# Minibinder design against the Brachybacterium terminal protein

The target was the terminal protein from Brachybacterium.

Target sequence: MPNLSIFQGLTGRQGSPTGGSVRDMIIGAFGTTKRGGPNTRAAAESLGVSQRSVQRWIAGEDRKQRNAPRSDHLSNLRVKARQAVSTKKGRKASLDQSRQRFAGRKSTKLTTHGLQGPEGGGKGYSRVRTVSIELSGGDVDAMFDAYERGGDSAVTDWLQQHHSANYVPGWTFENIDHIKLD

Starting binder sequence: NERRSEAESIATRLDKDFLKSIMAAEKEVKANGGDKALFKLLDEIPDGFGAFMDELQAAIEELE

This is the structural model for those sequences.
Amino acid sequence: MPNLSIFQGLTGRQGSPTGGSVRDMIIGAFGTTKRGGPNTRAAAESLGVSQRSVQRWIAGEDRKQRNAPRSDHLSNLRVKARQAVSTKKGRKASLDQSRQRFAGRKSTKLTTHGLQGPEGGGKGYSRVRTVSIELSGGDVDAMFDAYERGGDSAVTDWLQQHHSANYVPGWTFENIDHIKLD
Amino acid sequence: NERRSEAESIATRLDKDFLKSIMAAEKEVKANGGDKALFKLLDEIPDGFGAFMDELQAAIEELE
Repeated sequence: MPNLSIFQGLTGRQGSPTGGSVRDMIIGAFGTTKRGGPNTRAAAESLGVSQRSVQRWIAGEDRKQRNAPRSDHLSNLRVKARQAVSTKKGRKASLDQSRQRFAGRKSTKLTTHGLQGPEGGGKGYSRVRTVSIELSGGDVDAMFDAYERGGDSAVTDWLQQHHSANYVPGWTFENIDHIKLD
Repeated sequence: NERRSEAESIATRLDKDFLKSIMAAEKEVKANGGDKALFKLLDEIPDGFGAFMDELQAAIEELE
């Protein structure tokens, strides 16, 4: 099951590509507009329907009215949304805005929350904690490349290796429940 | 909020320094024969520190 916190933290999309409301799936799959609303134009283009239809789906859902998508459109939306986390092409598209946002920065602050810490002899020292580190522009690109290439497991491995080399040796992530890039 | 950001940075540094110290102590105990009583002590200290860090994080969250 995809880690929603990793997806949202890396892509900046505050939606749910793996389920939930039509609004959440559109935000997850296609992102938001400048004003912060669901990108209904991108959704309409991808699903082969009018933007007005997508807008009515969201408005009906918000008002609990009977404007639900037909079952074939809803099924297609669910597939497109799931692909945003499950395929290399989908993850590449999901990262586009974040790559642009952080492009050219010398340093980006990465904050992680979750069950993490160094492996020790007997018990190890993992606990729920928050860690902030600075990533170079090259590090940010490498982190995004890992997520694009192999999803949650690949980027988690990258994060473990990076923290082990640059924070505390032997660092592991048993759980990540929040990521923030600044 | 600058106060919260500074407090979180201090907490992170404190946690990092603690981890480095306890890992160094564990390595020294292993190098000197692996005394079981010393290992037991080293197992207990991180639990107490974790409880302290939980209280610190709660206090930092109140700065909001």

All structures and binding effects here were computed, not measured, and may be mistaken.

## Binder helix 1 and the surface around target Y125 and R129

The first candidate combined L19P and K30L in binder helix 1, and predicted binding was greatly reduced. Binder L19 had nestled among target P118, Y125, R129 and W171, while binder K30 had no lasting partner. The variant could not be placed reliably on the target. Proline probably disturbed the helix and removed a central hydrophobic contact, although the replacements were not separated. Both were dropped.

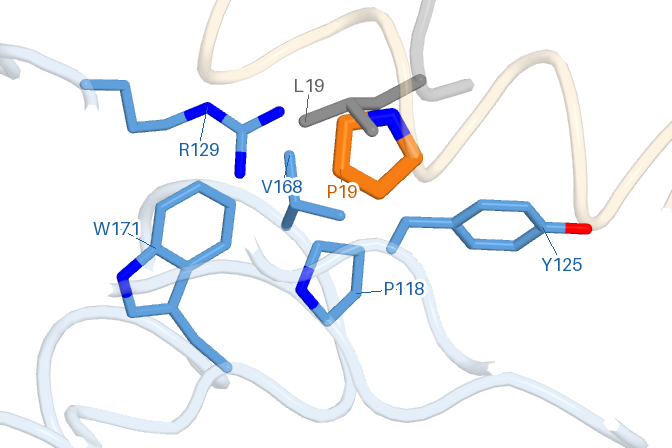
L19P laid onto the earlier pose, with the old side chain gray, the new one orange, and target P118, Y125, R129, V168 and W171 blue. In every panel, a dashed line is a polar contact in that particular model; the text goes by what most predictions agree on, which may be fewer bonds.

D15F, also in helix 1, ranked far lower than the starting design. Binder D15 had formed a salt bridge with target R129, and with phenylalanine no dependable binding mode emerged. An aromatic ring apparently could not substitute for a negative charge beside this arginine, and D15 stayed.

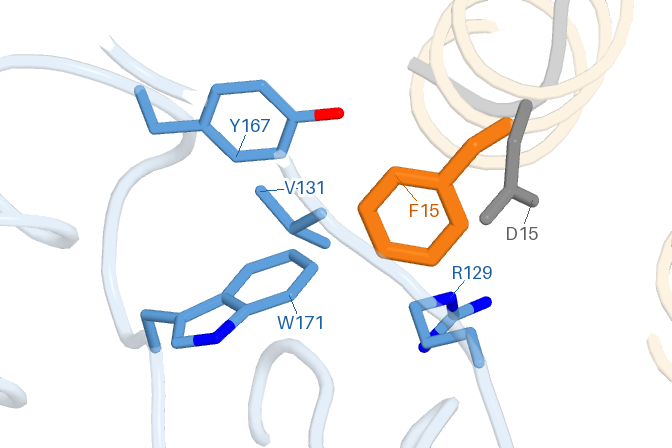
D15F laid onto the earlier pose, beside target R129, V131, Y167 and W171.

With D15M and E26I together, predicted affinity fell sharply. Besides the salt bridge at binder position 15, this candidate gave up the hydrogen bonds from binder E26 to target Y125 and the backbone of target G121. Its placement was uncertain. Either nonpolar replacement could have been responsible, and neither was kept.

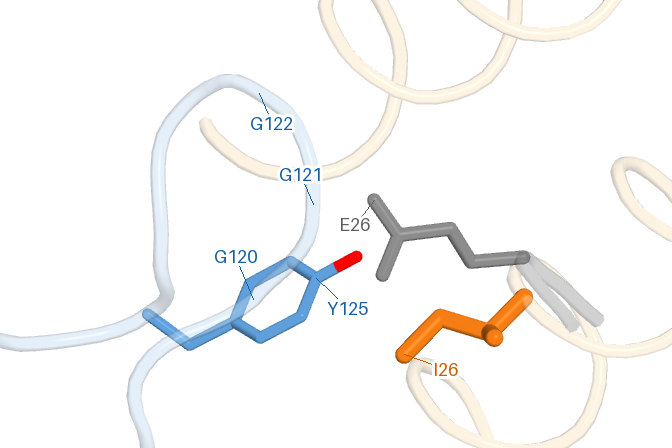
E26I laid onto the earlier pose, near target G120, G121, G122 and Y125.

I22W left predicted binding essentially unchanged. Isoleucine and tryptophan at this helix 1 position both rested against target Y125, so the larger ring seemed to fit without finding another partner. The starting design remained the best so far.

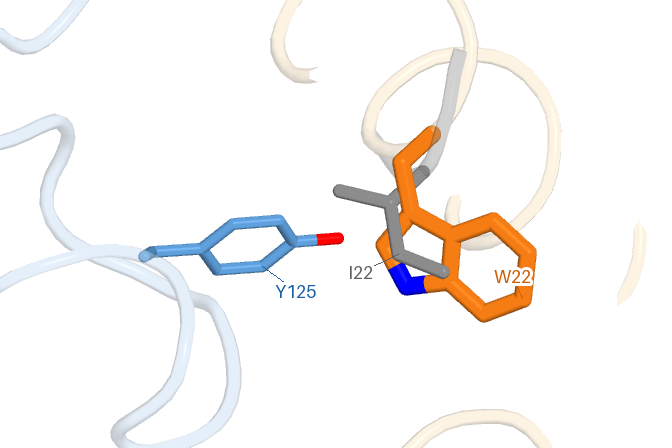
I22W beside target Y125.

L19M was expected to hurt binding. The contacts of binder L19 with target P118, Y125, R129 and W171 gave way to a complex too uncertain to interpret. Since methionine is also hydrophobic and suits helices, the branched shape of leucine may have mattered in this cluster. Leucine was retained.

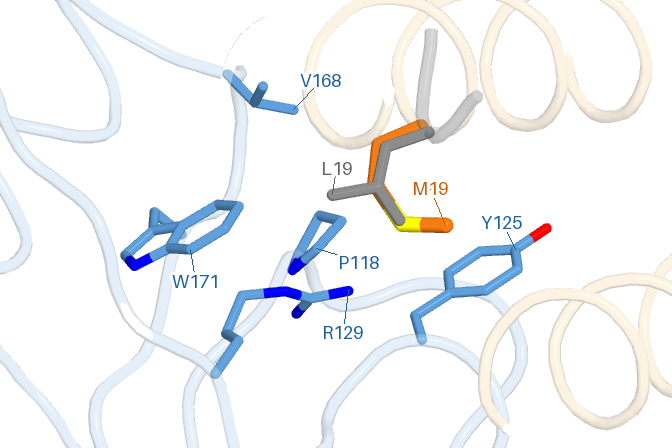
L19M among target P118, Y125, R129, V168 and W171.

Pairing E26I with D47L, in helix 2, was predicted to be severely damaging. Binder D47 had only grazed target K123, whereas binder E26 had hydrogen-bonded to target G121 and Y125. No reliable arrangement was found, and the pair was discarded. E26I was the likelier cause, having featured in two large losses, but it was never tried alone.

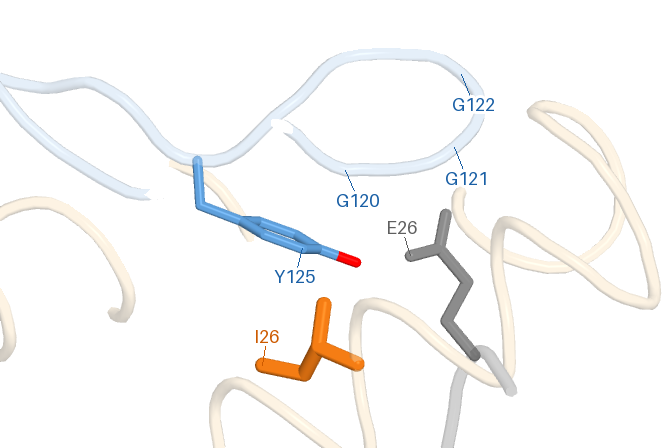
E26I overlaid on the earlier pose, with target G120 to G122 and Y125.

I22F was predicted to be tolerated, ranking about level with the starting design. Phenylalanine leaned on target Y125 just as isoleucine and tryptophan had. Binder position 22 thus appeared to accept hydrophobic side chains of several sizes without rewarding bulk, and I22 stayed.

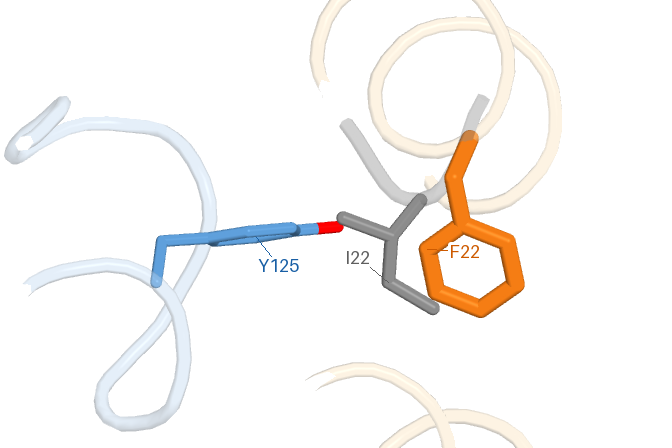
I22F beside target Y125.

The candidate carrying T12H and E26Q in helix 1 ranked lower and was set aside. Binder T12 had lain against target Y167, and binder E26 had bonded to target G121 and Y125, but the new contacts could not be established. Histidine may have been too bulky, or neutral glutamine a poorer hydrogen-bond acceptor than glutamate.

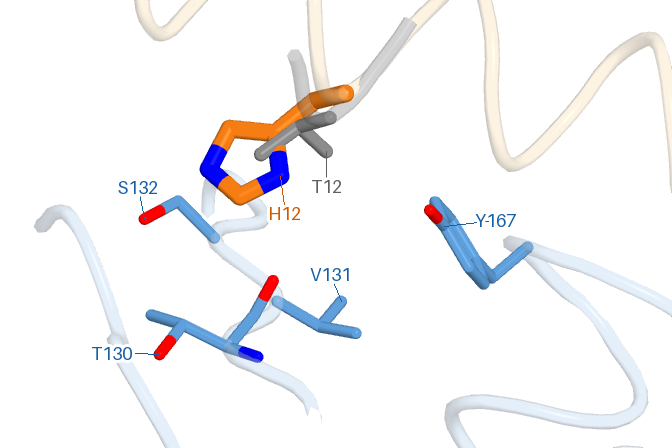
T12H near target T130, V131, S132 and Y167.

## Both binder helices, from target R127 to P169

M23F in helix 1 and G50D in helix 2 strongly reduced predicted binding. Binder M23 had fitted against target P118, Y125 and V168, and binder G50 had sat just within reach of target R127. The variant had no trustworthy pose and was not kept. A rigid ring replacing flexible methionine, or a side chain where glycine had none, could each have crowded the interface.

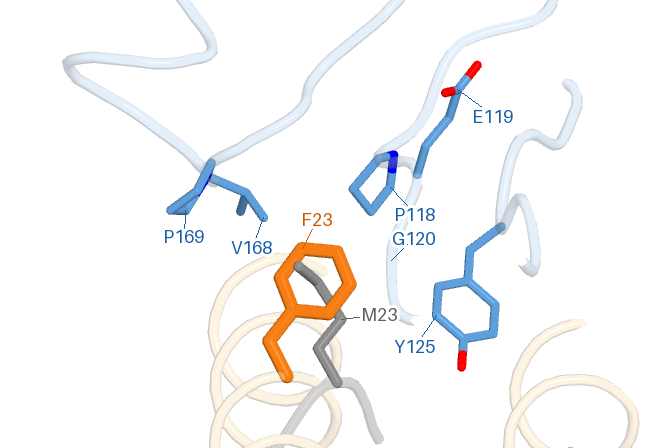
M23F near target P118, Y125, V168 and P169.

K16Q in helix 1 and P46Y in helix 2 improved predicted binding. Binder K16 had simply rested on target Y167. Q16 kept that contact and added hydrogen bonds, from its own backbone to Y167 and from its side chain to the Y167 backbone. Binder Y46 preserved the proline's contact with target Y125 while hydrogen-bonding to that residue's backbone and to target R129.

Elsewhere, the backbone of binder S5 bonded to target K109, binder T12 bonded to the backbone of target S132, and binder L19 reached target V168. Adding polar bonds to existing close contacts plausibly explained the gain, though neither replacement could be credited alone. This became the best design so far.

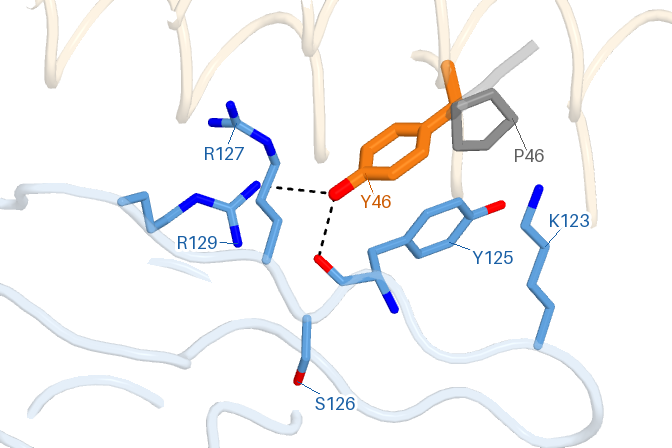
P46Y with target K123, Y125, S126, R127 and R129.

On that background, G50Q made predicted affinity fall steeply. The backbone of binder G50 had been hydrogen-bonded to target R127, and with glutamine the binder found no convincing position. Together with the earlier candidate containing G50D, this suggested that helix 2 passed too close to the target here for a sizeable side chain. Glycine was retained.

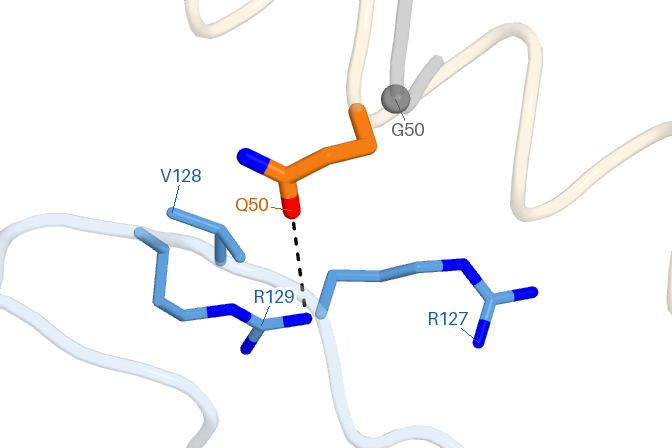
G50Q facing target R127, V128 and R129.

K20L, in helix 1, was predicted to be advantageous. Lysine had brushed target Y167, while leucine made similarly faint contact with target V168 and P169, and binder Q57 newly met target T130. A nonpolar side chain may have suited the valine and proline of this loop better, but such light contacts did not fully explain the gain. K20L joined K16Q and P46Y in the best design so far.

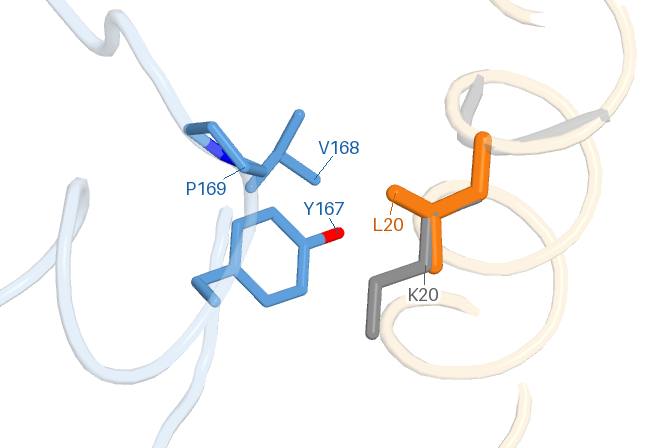
K20L near target Y167, V168 and P169.

Together, S5Q in helix 1 and Y46W in helix 2 ranked lower. Binder Q5 kept the backbone bond to target K109 but traded serine's side-chain bond there for contact and a hydrogen bond with target D182. Binder W46 still lay against target Y125 and R127, yet lacked tyrosine's hydrogen bonds to the Y125 backbone and R129. Binder T12 and L20 gained contacts with target V131 and V168, respectively, while binder Q57 left target T130. Losing the tyrosine hydroxyl was a plausible cause, though not an isolated one, and neither replacement was carried forward.

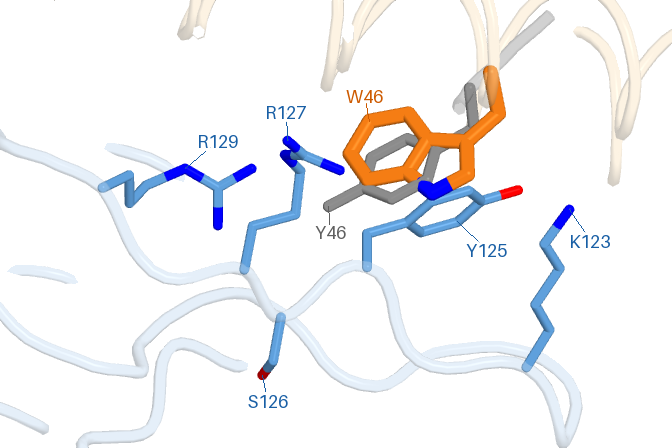
Y46W with target K123, Y125, S126, R127 and R129.

## The target strands around K109, T130 and S132

With E8Q and T12S, a turn apart in helix 1, predicted affinity rose. Binder position 8 exchanged a salt bridge with target K109 for contact with target T130. Like threonine, binder S12 touched target S132, bonded to its backbone, and used its own backbone to bond to target Y167, although it no longer pressed against that tyrosine. Binder Q16 also gained contact with target V168. The smaller serine may have let the helix settle more comfortably, but the contacts gave no clear explanation. Both replacements entered the best design so far.

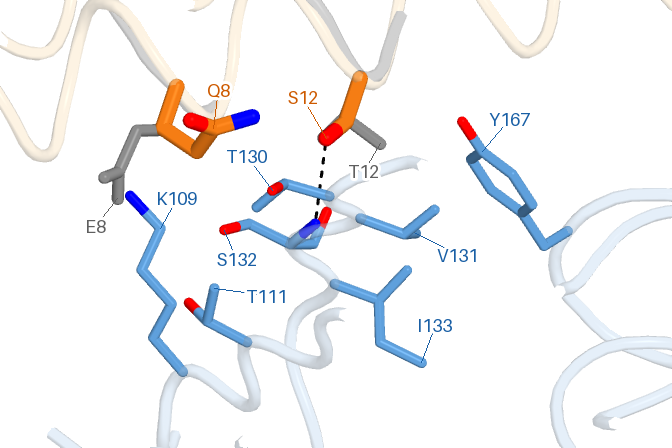
T12S and E8Q near target K109, T130, S132 and Y167.

S12I in helix 1 with D43Q in helix 2 was expected to hurt binding. Binder I12 touched target T130 but lost serine's hydrogen bonds to target S132 and Y167. Binder S5 also lost its bonds to target K109, and binder Q8 its contact with T130. Binder position 43 went from skimming target K123 to bonding with the backbone of target G124, and binder L20, E26 and F39 gained contacts with target V168, G120 and G121, respectively. As with the candidate containing T12H, extra bulk at position 12 may have displaced the start of helix 1. The pair was dropped.

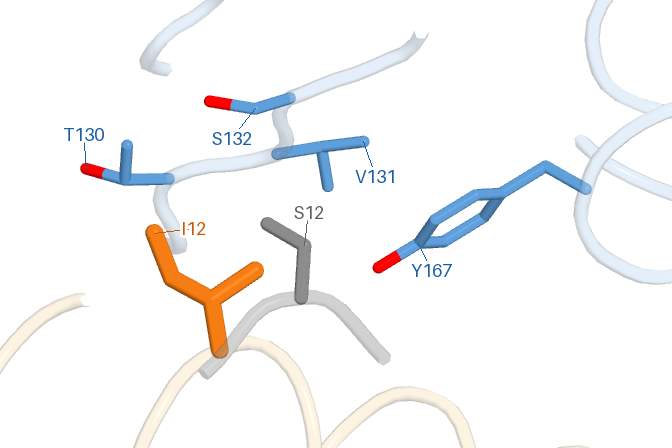
S12I beside target T130, V131, S132 and Y167.

After D15E in helix 1, predicted binding was about the same. Binder D15 had by then formed salt bridges with both target R127 and R129, whereas glutamate bridged only to R129 and lay along it. The backbone of binder G50 gained a bond to R127, while binder M53 lost contact with that arginine. Set against the nonpolar replacements tried earlier, this suggested that charge mattered more than length here. D15 was kept.

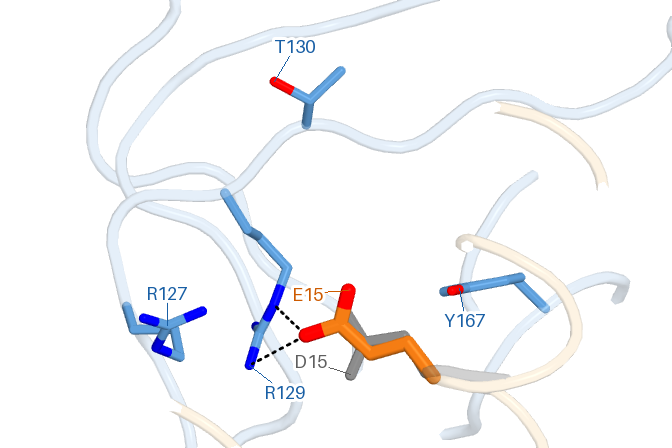
D15E with target R127, R129, T130 and Y167.

Q57E, in helix 2, was predicted to be tolerated, with no real change in rank. Binder Q57 had scarcely reached target T130, while glutamate hydrogen-bonded to both its backbone and its side chain. The cost of stripping water from a charged group may have offset these bonds. The replacement was not adopted.

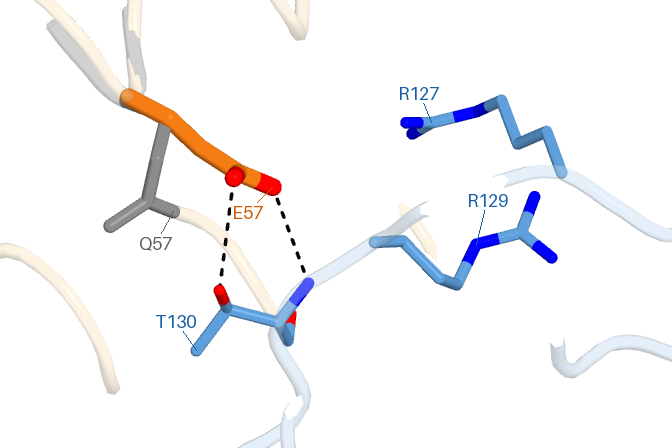
Q57E near target R127, R129 and T130.

Q8F in helix 1 reduced predicted binding. Phenylalanine touched target T130 as glutamine had, but target R127 lost its salt bridges with binder D15 and D54 and its contact with binder M53. The ring may have shifted the binder enough to disrupt this more distant network, and Q8 stayed.

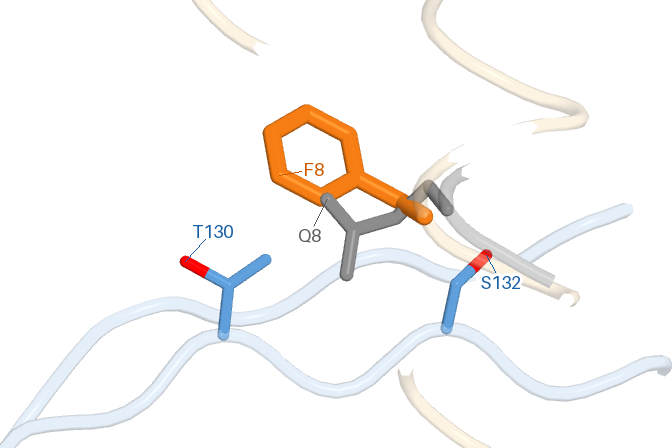
Q8F beside target T130 and S132.

## The whole interface

The best design overall carried E8Q, T12S, K16Q, K20L and P46Y. It ranked far higher than the starting design, and its interface was predicted with confidence.

Final binder sequence: NERRSEAQSIASRLDQDFLLSIMAAEKEVKANGGDKALFKLLDEIYDGFGAFMDELQAAIEELE

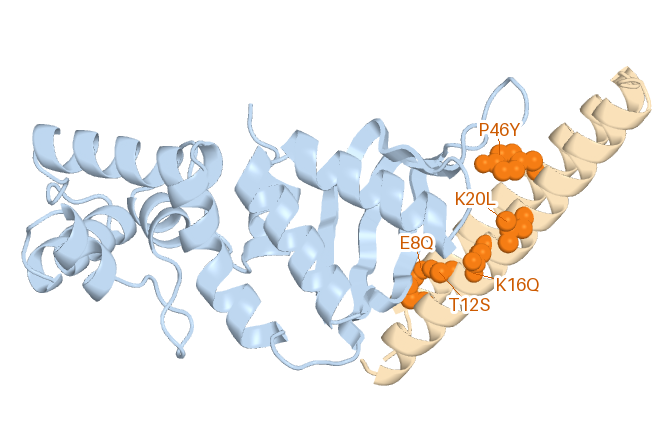
The final complex, with the target pale blue, the binder pale orange and the side chains that differ from the start as orange spheres.

The predictions favored a hydrophobic face on binder helix 1 against target P118, Y125, V168 and W171. This meant leucine at 19, supported by M23 and a nonpolar residue of flexible size at 22, with leucine preferred over lysine at the edge position 20. They also favored an acidic residue at binder position 15 beside target R129, while binder M53 and D54 helped hold target R127.

Around that core, the favored designs used hydrogen-bonding side chains, although the evidence came from paired replacements or contacts alone. Binder S5 and S9 met target K109, Q8 lay against target T130, a small S12 met target S132, Q16 engaged target Y167, E26 bonded to target Y125, and Y46 linked target Y125 and R129.

The predictions argued against methionine at binder position 19, phenylalanine at 8 or 15, and giving up glycine at 50. On paired evidence, they also discouraged proline at 19, bulk at 12, phenylalanine at 23, and removing the carboxylate at 26 or the hydroxyl at 46.